User: My target is a bacterial fluoroacetyl-CoA thioesterase: MHIPVGVSATKTWTVTRELTIARVDDRLPAVLATPMMIYLMEIAAAEAIQPYLPEGWISVGISVAVRHLAATPVGMTVTARAEVVAVDERSVTFSVEAYDEREKIGEGTHARAPIELARFLHRLAVKTPPETA

My starting antibody Fv is: VH: QVQLVQSGAEVKKPGSSVKVSCKASGYTAPYDQASWVRQAPGQGLEYLGYINLDDGYTNYNDKFKGRVTITADKSTSTAYMELSSLRSEDTAVYYCARLLMYEDGSSNMVWGQGTMVTVSS VL: DVVMTQSPLSLPVTLGQPASISCRSSQSFQFSGFVIFLYWFQQRPGQSPRRLIYKGSIRQSGVPDRFSGSGSGTDFTLKISRVEAEDVGVYYCMQNLQSPFTFGQGTKLEIK

How does it sit?

Reply: Every structure here is predicted, and every verdict on binding is computed from those structures rather than measured. Binder residues carry HC or LC for heavy or light chain, and numbering is sequential along each chain.

HC Y50 and N52 hydrogen-bond to target E116, while target R119 forms a salt bridge with HC D55 and rests against HC Y57. Both chains surround the target's loop residue E55, which pairs with LC R51. CDR-L1 lies across target E47, Q50, G56 and L117.

User: LC F37, in CDR-L1, packs against target G56 and L117. How does F37H alter recognition?

Reply: Predicted recognition worsens sharply, and no reliable pose emerges. Histidine is smaller and more polar, so it probably covers this nonpolar patch poorly.

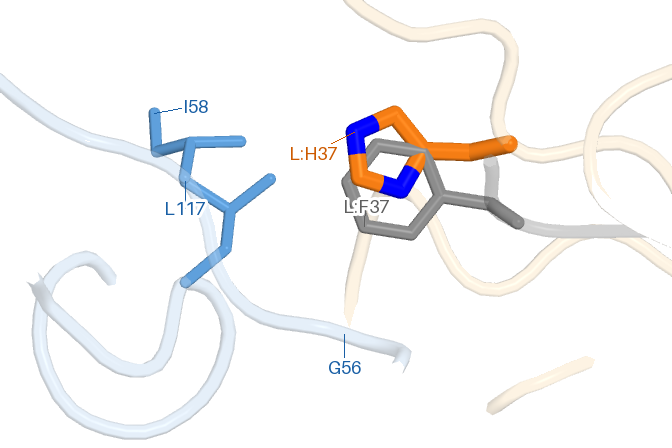
LC F37H beside target G56, I58 and L117, with the old side chain gray, the new orange and target residues blue. In every panel, a dashed line is a polar contact in that particular model; the description keeps to bonds found in a majority of the models.

User: HC Y57 touches target R119, LC F34 touches target E47 and Q50, and LC Y39 touches target E55. With HC Y57E, LC F34R and LC Y39K, which way would binding move?

Reply: Probably nowhere; the prediction stays about flat. HC E57 still meets target R119, LC R34 has no lasting contact, and LC K39 forms a salt bridge with target E55. HC Q33 and LC F31 also pick up contacts, so gains may offset losses. The starting design remains the template.

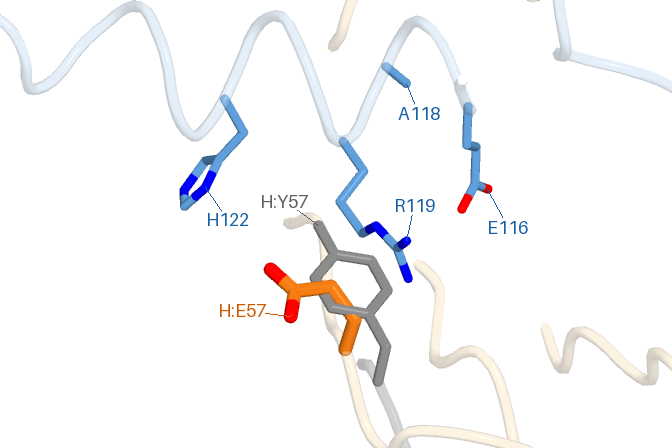
HC Y57E with target E116, A118, R119 and H122.

User: HC D55, in CDR-H2, pairs with target R119. Is D55Q expected to enhance or reduce affinity?

Reply: It is expected to reduce it greatly. The binder's placement becomes uncertain, which suggests that a neutral amide cannot replace the negative charge facing the arginine.

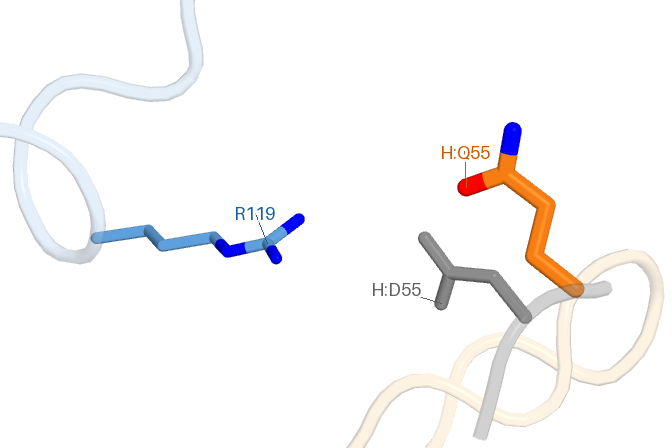
HC D55Q with target R119.

User: HC N52, in the same loop, hydrogen-bonds to target E116. Should I expect N52Y to leave binding intact, or change it?

Reply: Expect a change for the worse. Tyrosine keeps the bond and adds packing against target E116, so the contacts do not explain the decline.

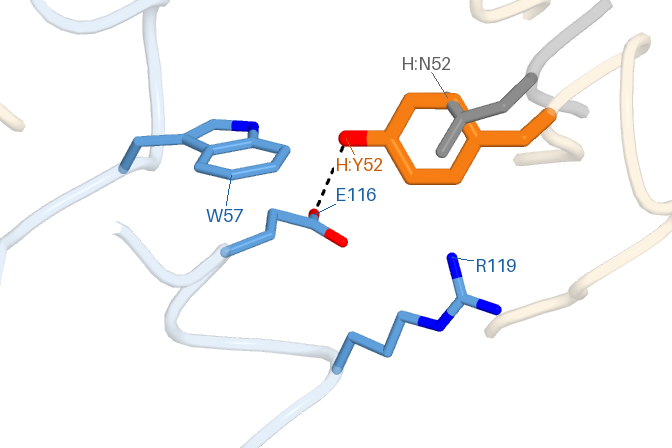
HC N52Y among target W57, E116 and R119.

User: HC P30, in CDR-H1, has no consistent target contact. How does P30I affect the favourability of binding?

Reply: It is predicted to go up. Isoleucine reaches target H2, and neighbouring HC Y31 settles against target P54 and W57, hydrogen-bonding to the latter, although LC K55 loses its contacts. Removing proline may free the loop to fit more closely. This design becomes the template.

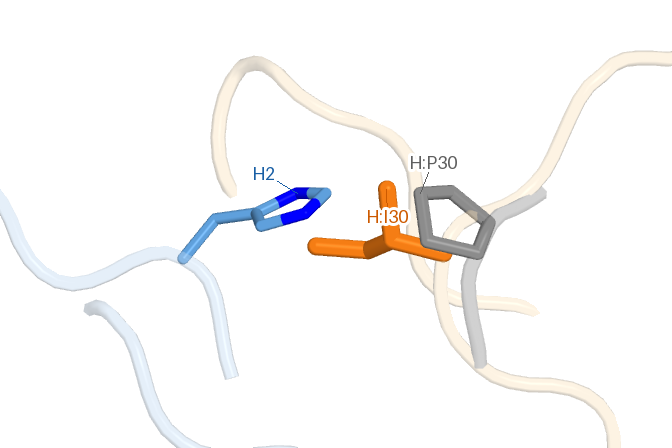
HC P30I near target H2, with the old binder laid onto the new pose.

User: HC Y31 now touches target P54 and W57, HC D55 pairs with target R119, and HC S107 hydrogen-bonds to target E55. How do HC Y31W, D55K and S107V alter recognition?

Reply: Modelled recognition becomes much worse. Tryptophan keeps only the packing against target W57, lysine finds no stable partner, and valine just grazes target E55. Losing these polar interactions probably hurts, but no edit can be blamed alone.

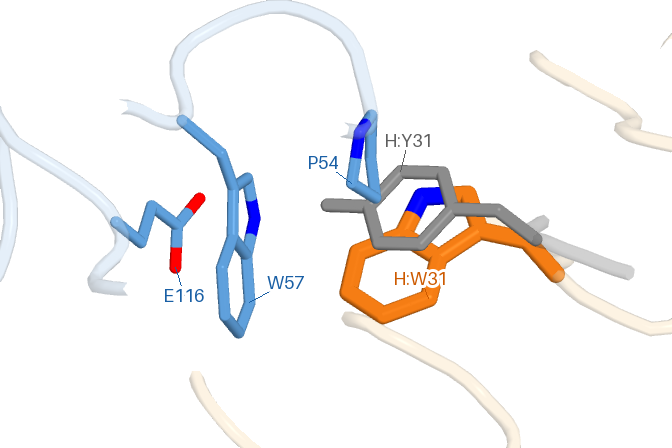
HC Y31W with target P54, W57 and E116.

User: HC Q33, in CDR-H1, hydrogen-bonds to target E116 in this template. With Q33S, where would binding move?

Reply: Downward, the prediction says. Serine seems too short to reach the glutamate. The bond from HC Y31 to target W57 also goes, and new contacts elsewhere apparently fail to compensate.

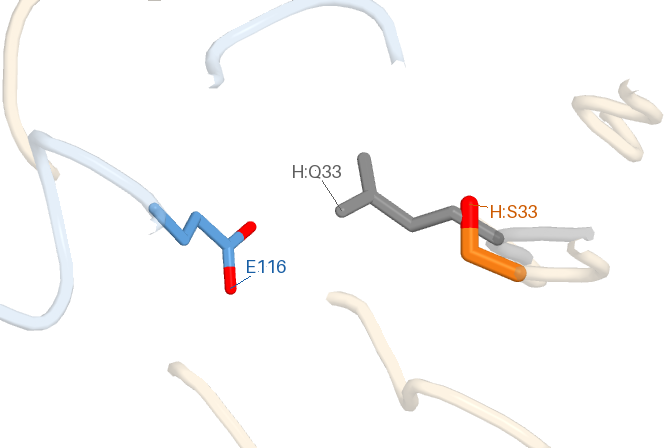
HC Q33S with target E116.

User: HC D55 pairs with target R119, HC N59 brushes target H122, and LC N96 skims target G56 and A118. Would HC D55G, HC N59Y and LC N96L enhance or reduce affinity?

Reply: A large reduction is expected, with no dependable pose. Loss of the salt bridge is a plausible cause, given HC D55Q, though the other edits may contribute.

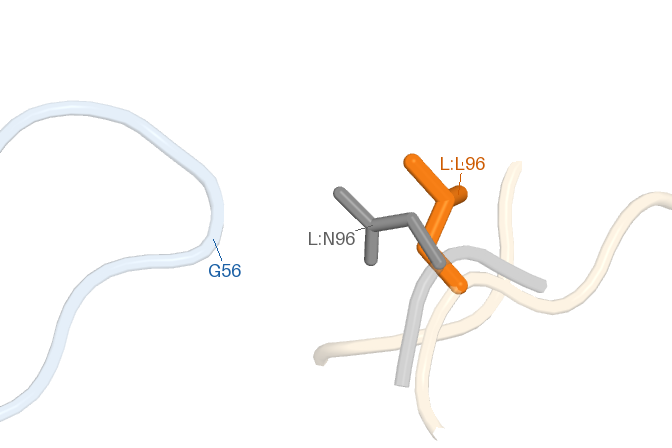
LC N96L near target G56, with the variant laid onto the earlier design's pose.

User: In the current template, HC N52 only brushes target W57 and R119. Does N52Y leave binding intact here, or change it?

Reply: It changes predicted binding, much for the worse. Tyrosine hydrogen-bonds to target E116 and presses against it and R119, but the pose shifts, and HC I30 and Y31 lose their hold on target H2 and W57. The ring may be too bulky for this spot in either template.

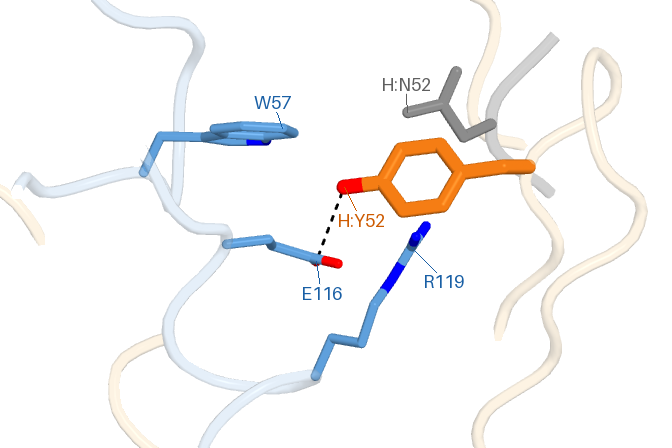
HC N52Y with target W57, E116 and R119.

User: HC N52 has those light contacts, HC M101 lies along target Y52, L53 and P54, and LC F31 meets target I58. How do HC N52D, HC M101L and LC F31V affect the favourability of binding?

Reply: It goes down steeply in the prediction. Aspartate gains a salt bridge with target R119 and valine still meets target I58, but leucine holds only target P54, and HC Y31 loses its hydrogen bond. Branched leucine may follow the target's surface less well than flexible methionine, though this design does not isolate that.

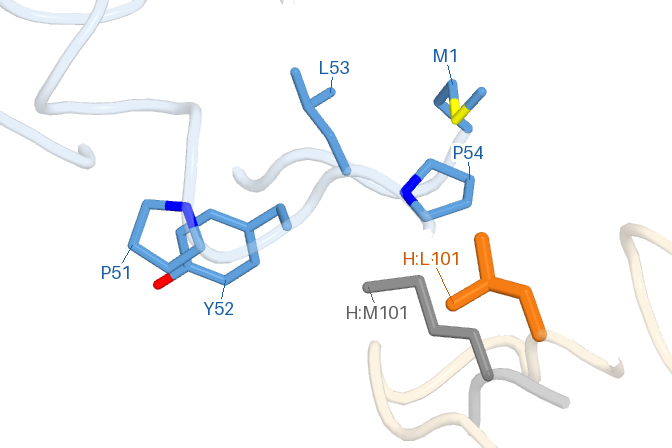
HC M101L beside target P51, Y52, L53 and P54.

User: HC Y50, in CDR-H2, packs against target E116 and hydrogen-bonds to it. How does Y50D alter recognition?

Reply: Recognition is predicted to worsen. Aspartate puts a negative charge near the glutamate, probably repelling it, and LC L97 loses contact with target L117.

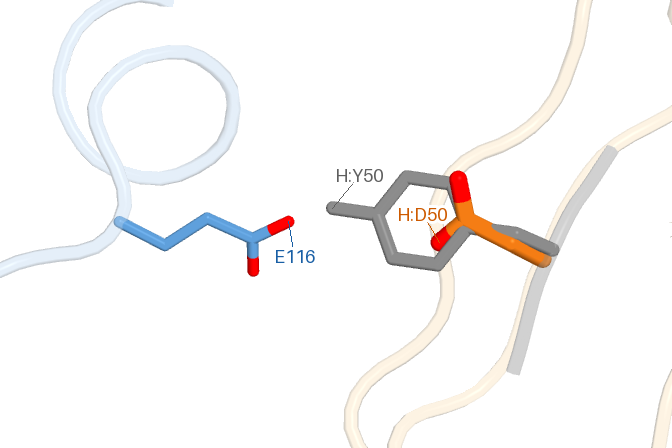
HC Y50D with target E116.

User: HC M101 spans target Y52 to P54, HC M109 has no regular contact, and LC F31 meets target I58. If the template acquires HC M101F, HC M109Q and LC F31V, which way would binding move?

Reply: Far downward, according to the prediction. No pose is trustworthy enough to show why. A rigid ring may fit poorly in place of HC M101, but the three edits cannot be separated.

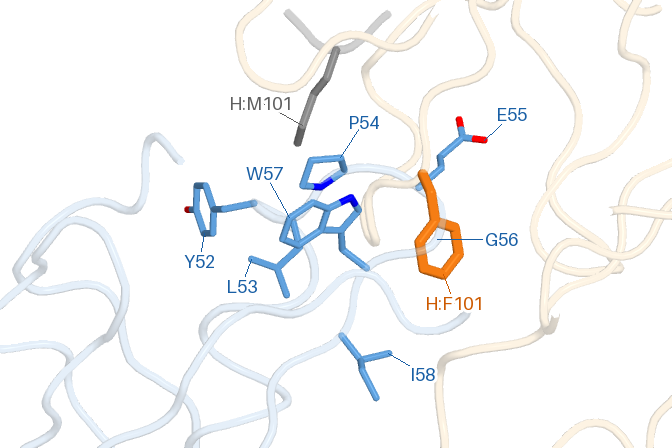
HC M101F near target Y52 through I58, with the variant laid onto the earlier design's pose.

User: LC Y54, in the framework, rests against target E55. Is Y54K expected to enhance or reduce affinity?

Reply: It is expected to enhance it. Lysine hardly touches target E55, and LC V35 loses contact with target I58, so direct contacts do not explain the gain. A positive charge near the glutamate may help at a distance. The template now carries HC P30I and LC Y54K.

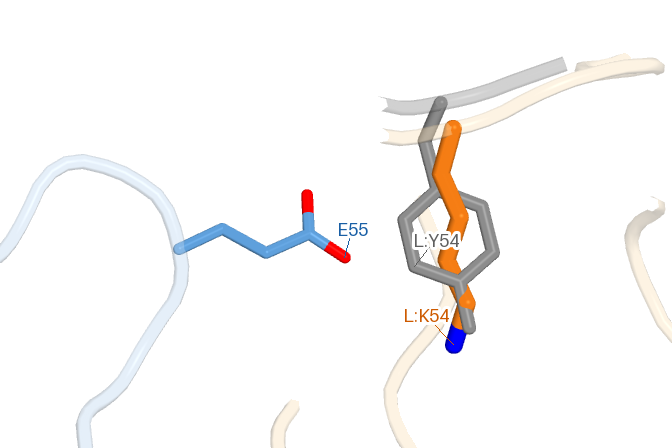
LC Y54K with target E55.

User: LC F34 lies against the target helix at E47 and Q50. Should I expect F34Y to leave binding intact, or change it?

Reply: Expect it to stay essentially intact. Tyrosine makes only glancing contact with target A46 and Q50, suggesting that close packing here matters little. The template keeps phenylalanine.

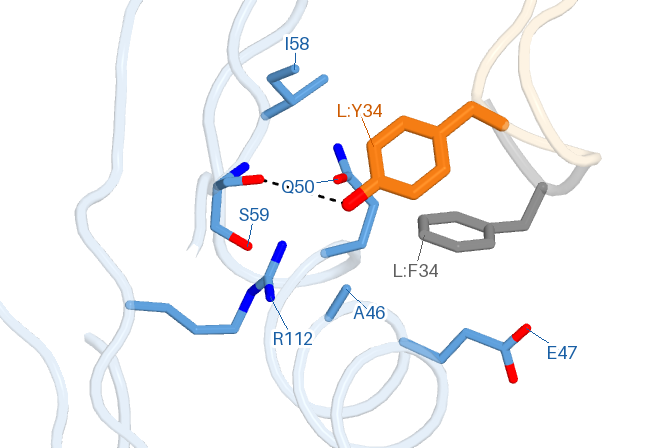
LC F34Y near target A46, E47 and Q50.

User: HC D55 pairs with target R119, HC N59 brushes target H122, and LC K54 grazes target E55. How do HC D55E, HC N59S and LC K54T affect the favourability of binding?

Reply: Computed favourability goes down. The new glutamate keeps the salt bridge, serine at HC 59 has no firm contact, and threonine hydrogen-bonds to target E55 while HC S107 stops doing so. Losing that bond or the lysine's charge could be responsible.

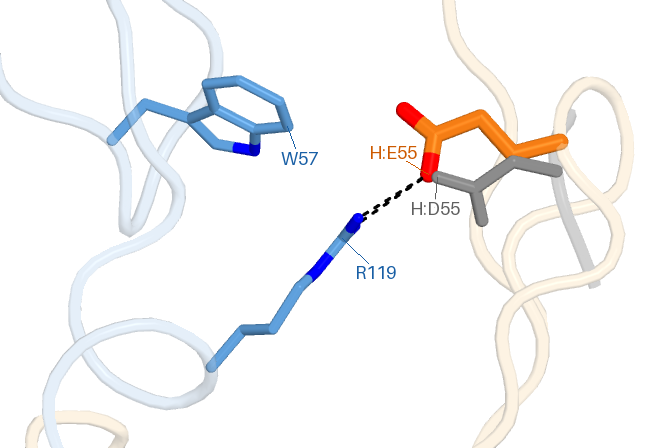
HC D55E with target W57 and R119.

User: HC S107, in CDR-H3, hydrogen-bonds to target E55. How does S107R alter recognition?

Reply: Predicted recognition worsens greatly. Arginine bonds instead to the backbone of target P51 and L53, and HC M101 loses target Y52 and L53. LC K54 gains a salt bridge with target E55, but the long arginine may cost more by crowding the methionine.

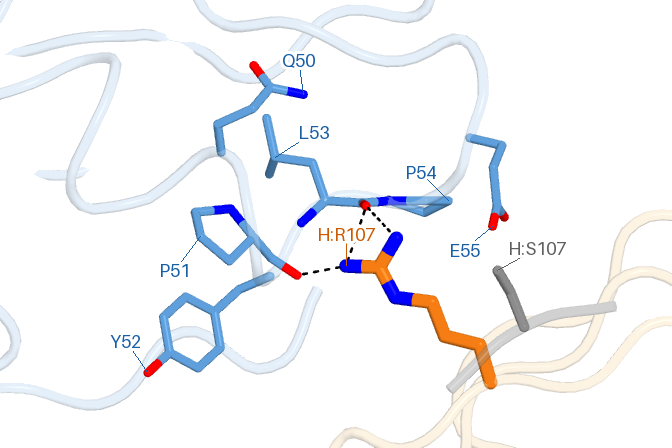
HC S107R alongside target Q50 through E55.

User: In CDR-L1, LC F29 and S32 have no persistent contacts, while LC F31 packs against target I58 and L117. With LC F29L, F31V and S32Y, where would binding move?

Reply: Upward, by the prediction, and these edits are kept. LC Y32 packs against target A46 and I58 and hydrogen-bonds to target R112 and the backbone of S59. LC V31 touches only lightly, and LC L29 remains without a partner. HC N52 regains its bond to target E116, and LC V35 meets target I58 again. The tyrosine's reach is a plausible contributor, though no design tests it alone.

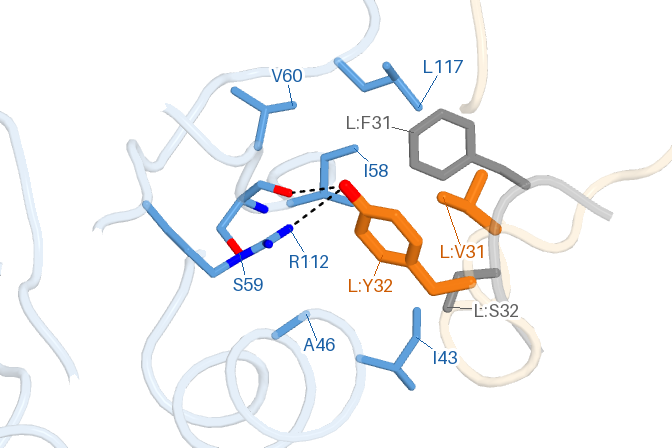
LC S32Y and F31V with target A46, I58, S59, R112 and L117.

User: Which design ranks best overall?

Reply: The one carrying HC P30I with LC F29L, F31V, S32Y and Y54K. It has a confidently modelled interface and is predicted to bind far better than the start.

Its sequence is: VH: QVQLVQSGAEVKKPGSSVKVSCKASGYTAIYDQASWVRQAPGQGLEYLGYINLDDGYTNYNDKFKGRVTITADKSTSTAYMELSSLRSEDTAVYYCARLLMYEDGSSNMVWGQGTMVTVSS VL: DVVMTQSPLSLPVTLGQPASISCRSSQSLQVYGFVIFLYWFQQRPGQSPRRLIKKGSIRQSGVPDRFSGSGSGTDFTLKISRVEAEDVGVYYCMQNLQSPFTFGQGTKLEIK

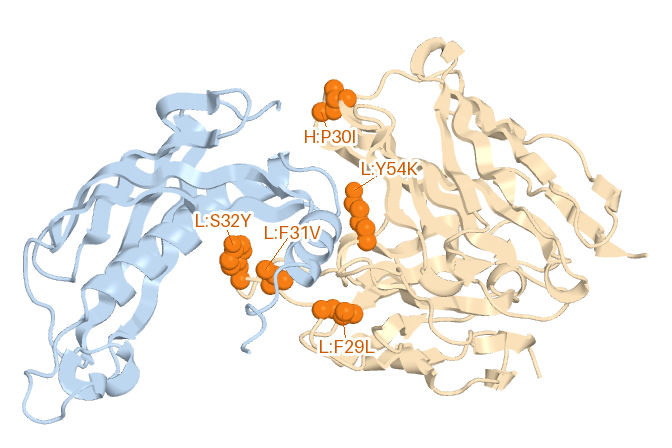
The final complex, with the target pale blue, the binder pale orange and side chains that differ from the start as orange spheres.

User: What does this target want from a binder?

Reply: The predictions favour an acid at HC 55 facing target R119, and neutral hydrogen-bond donors, HC Q33, Y50 and N52, around target E116. Near target E55, they favour positive charge at LC 51 and 54 and a small hydroxyl at HC 107.

For packing, they favour HC I30 against target H2, HC Y31 against target P54 and W57, flexible HC M101 along target Y52 to P54, and nonpolar LC F37 over target G56, I58 and L117. In the best design, LC Y32 adds both packing and hydrogen bonds along the target's strands.

They argue against removing the charge at HC 55, an acid at HC 50, a shorter side chain at HC 33, a polar ring at LC 37, and bulk at HC 52 or 107, where new contacts can come at the expense of existing ones.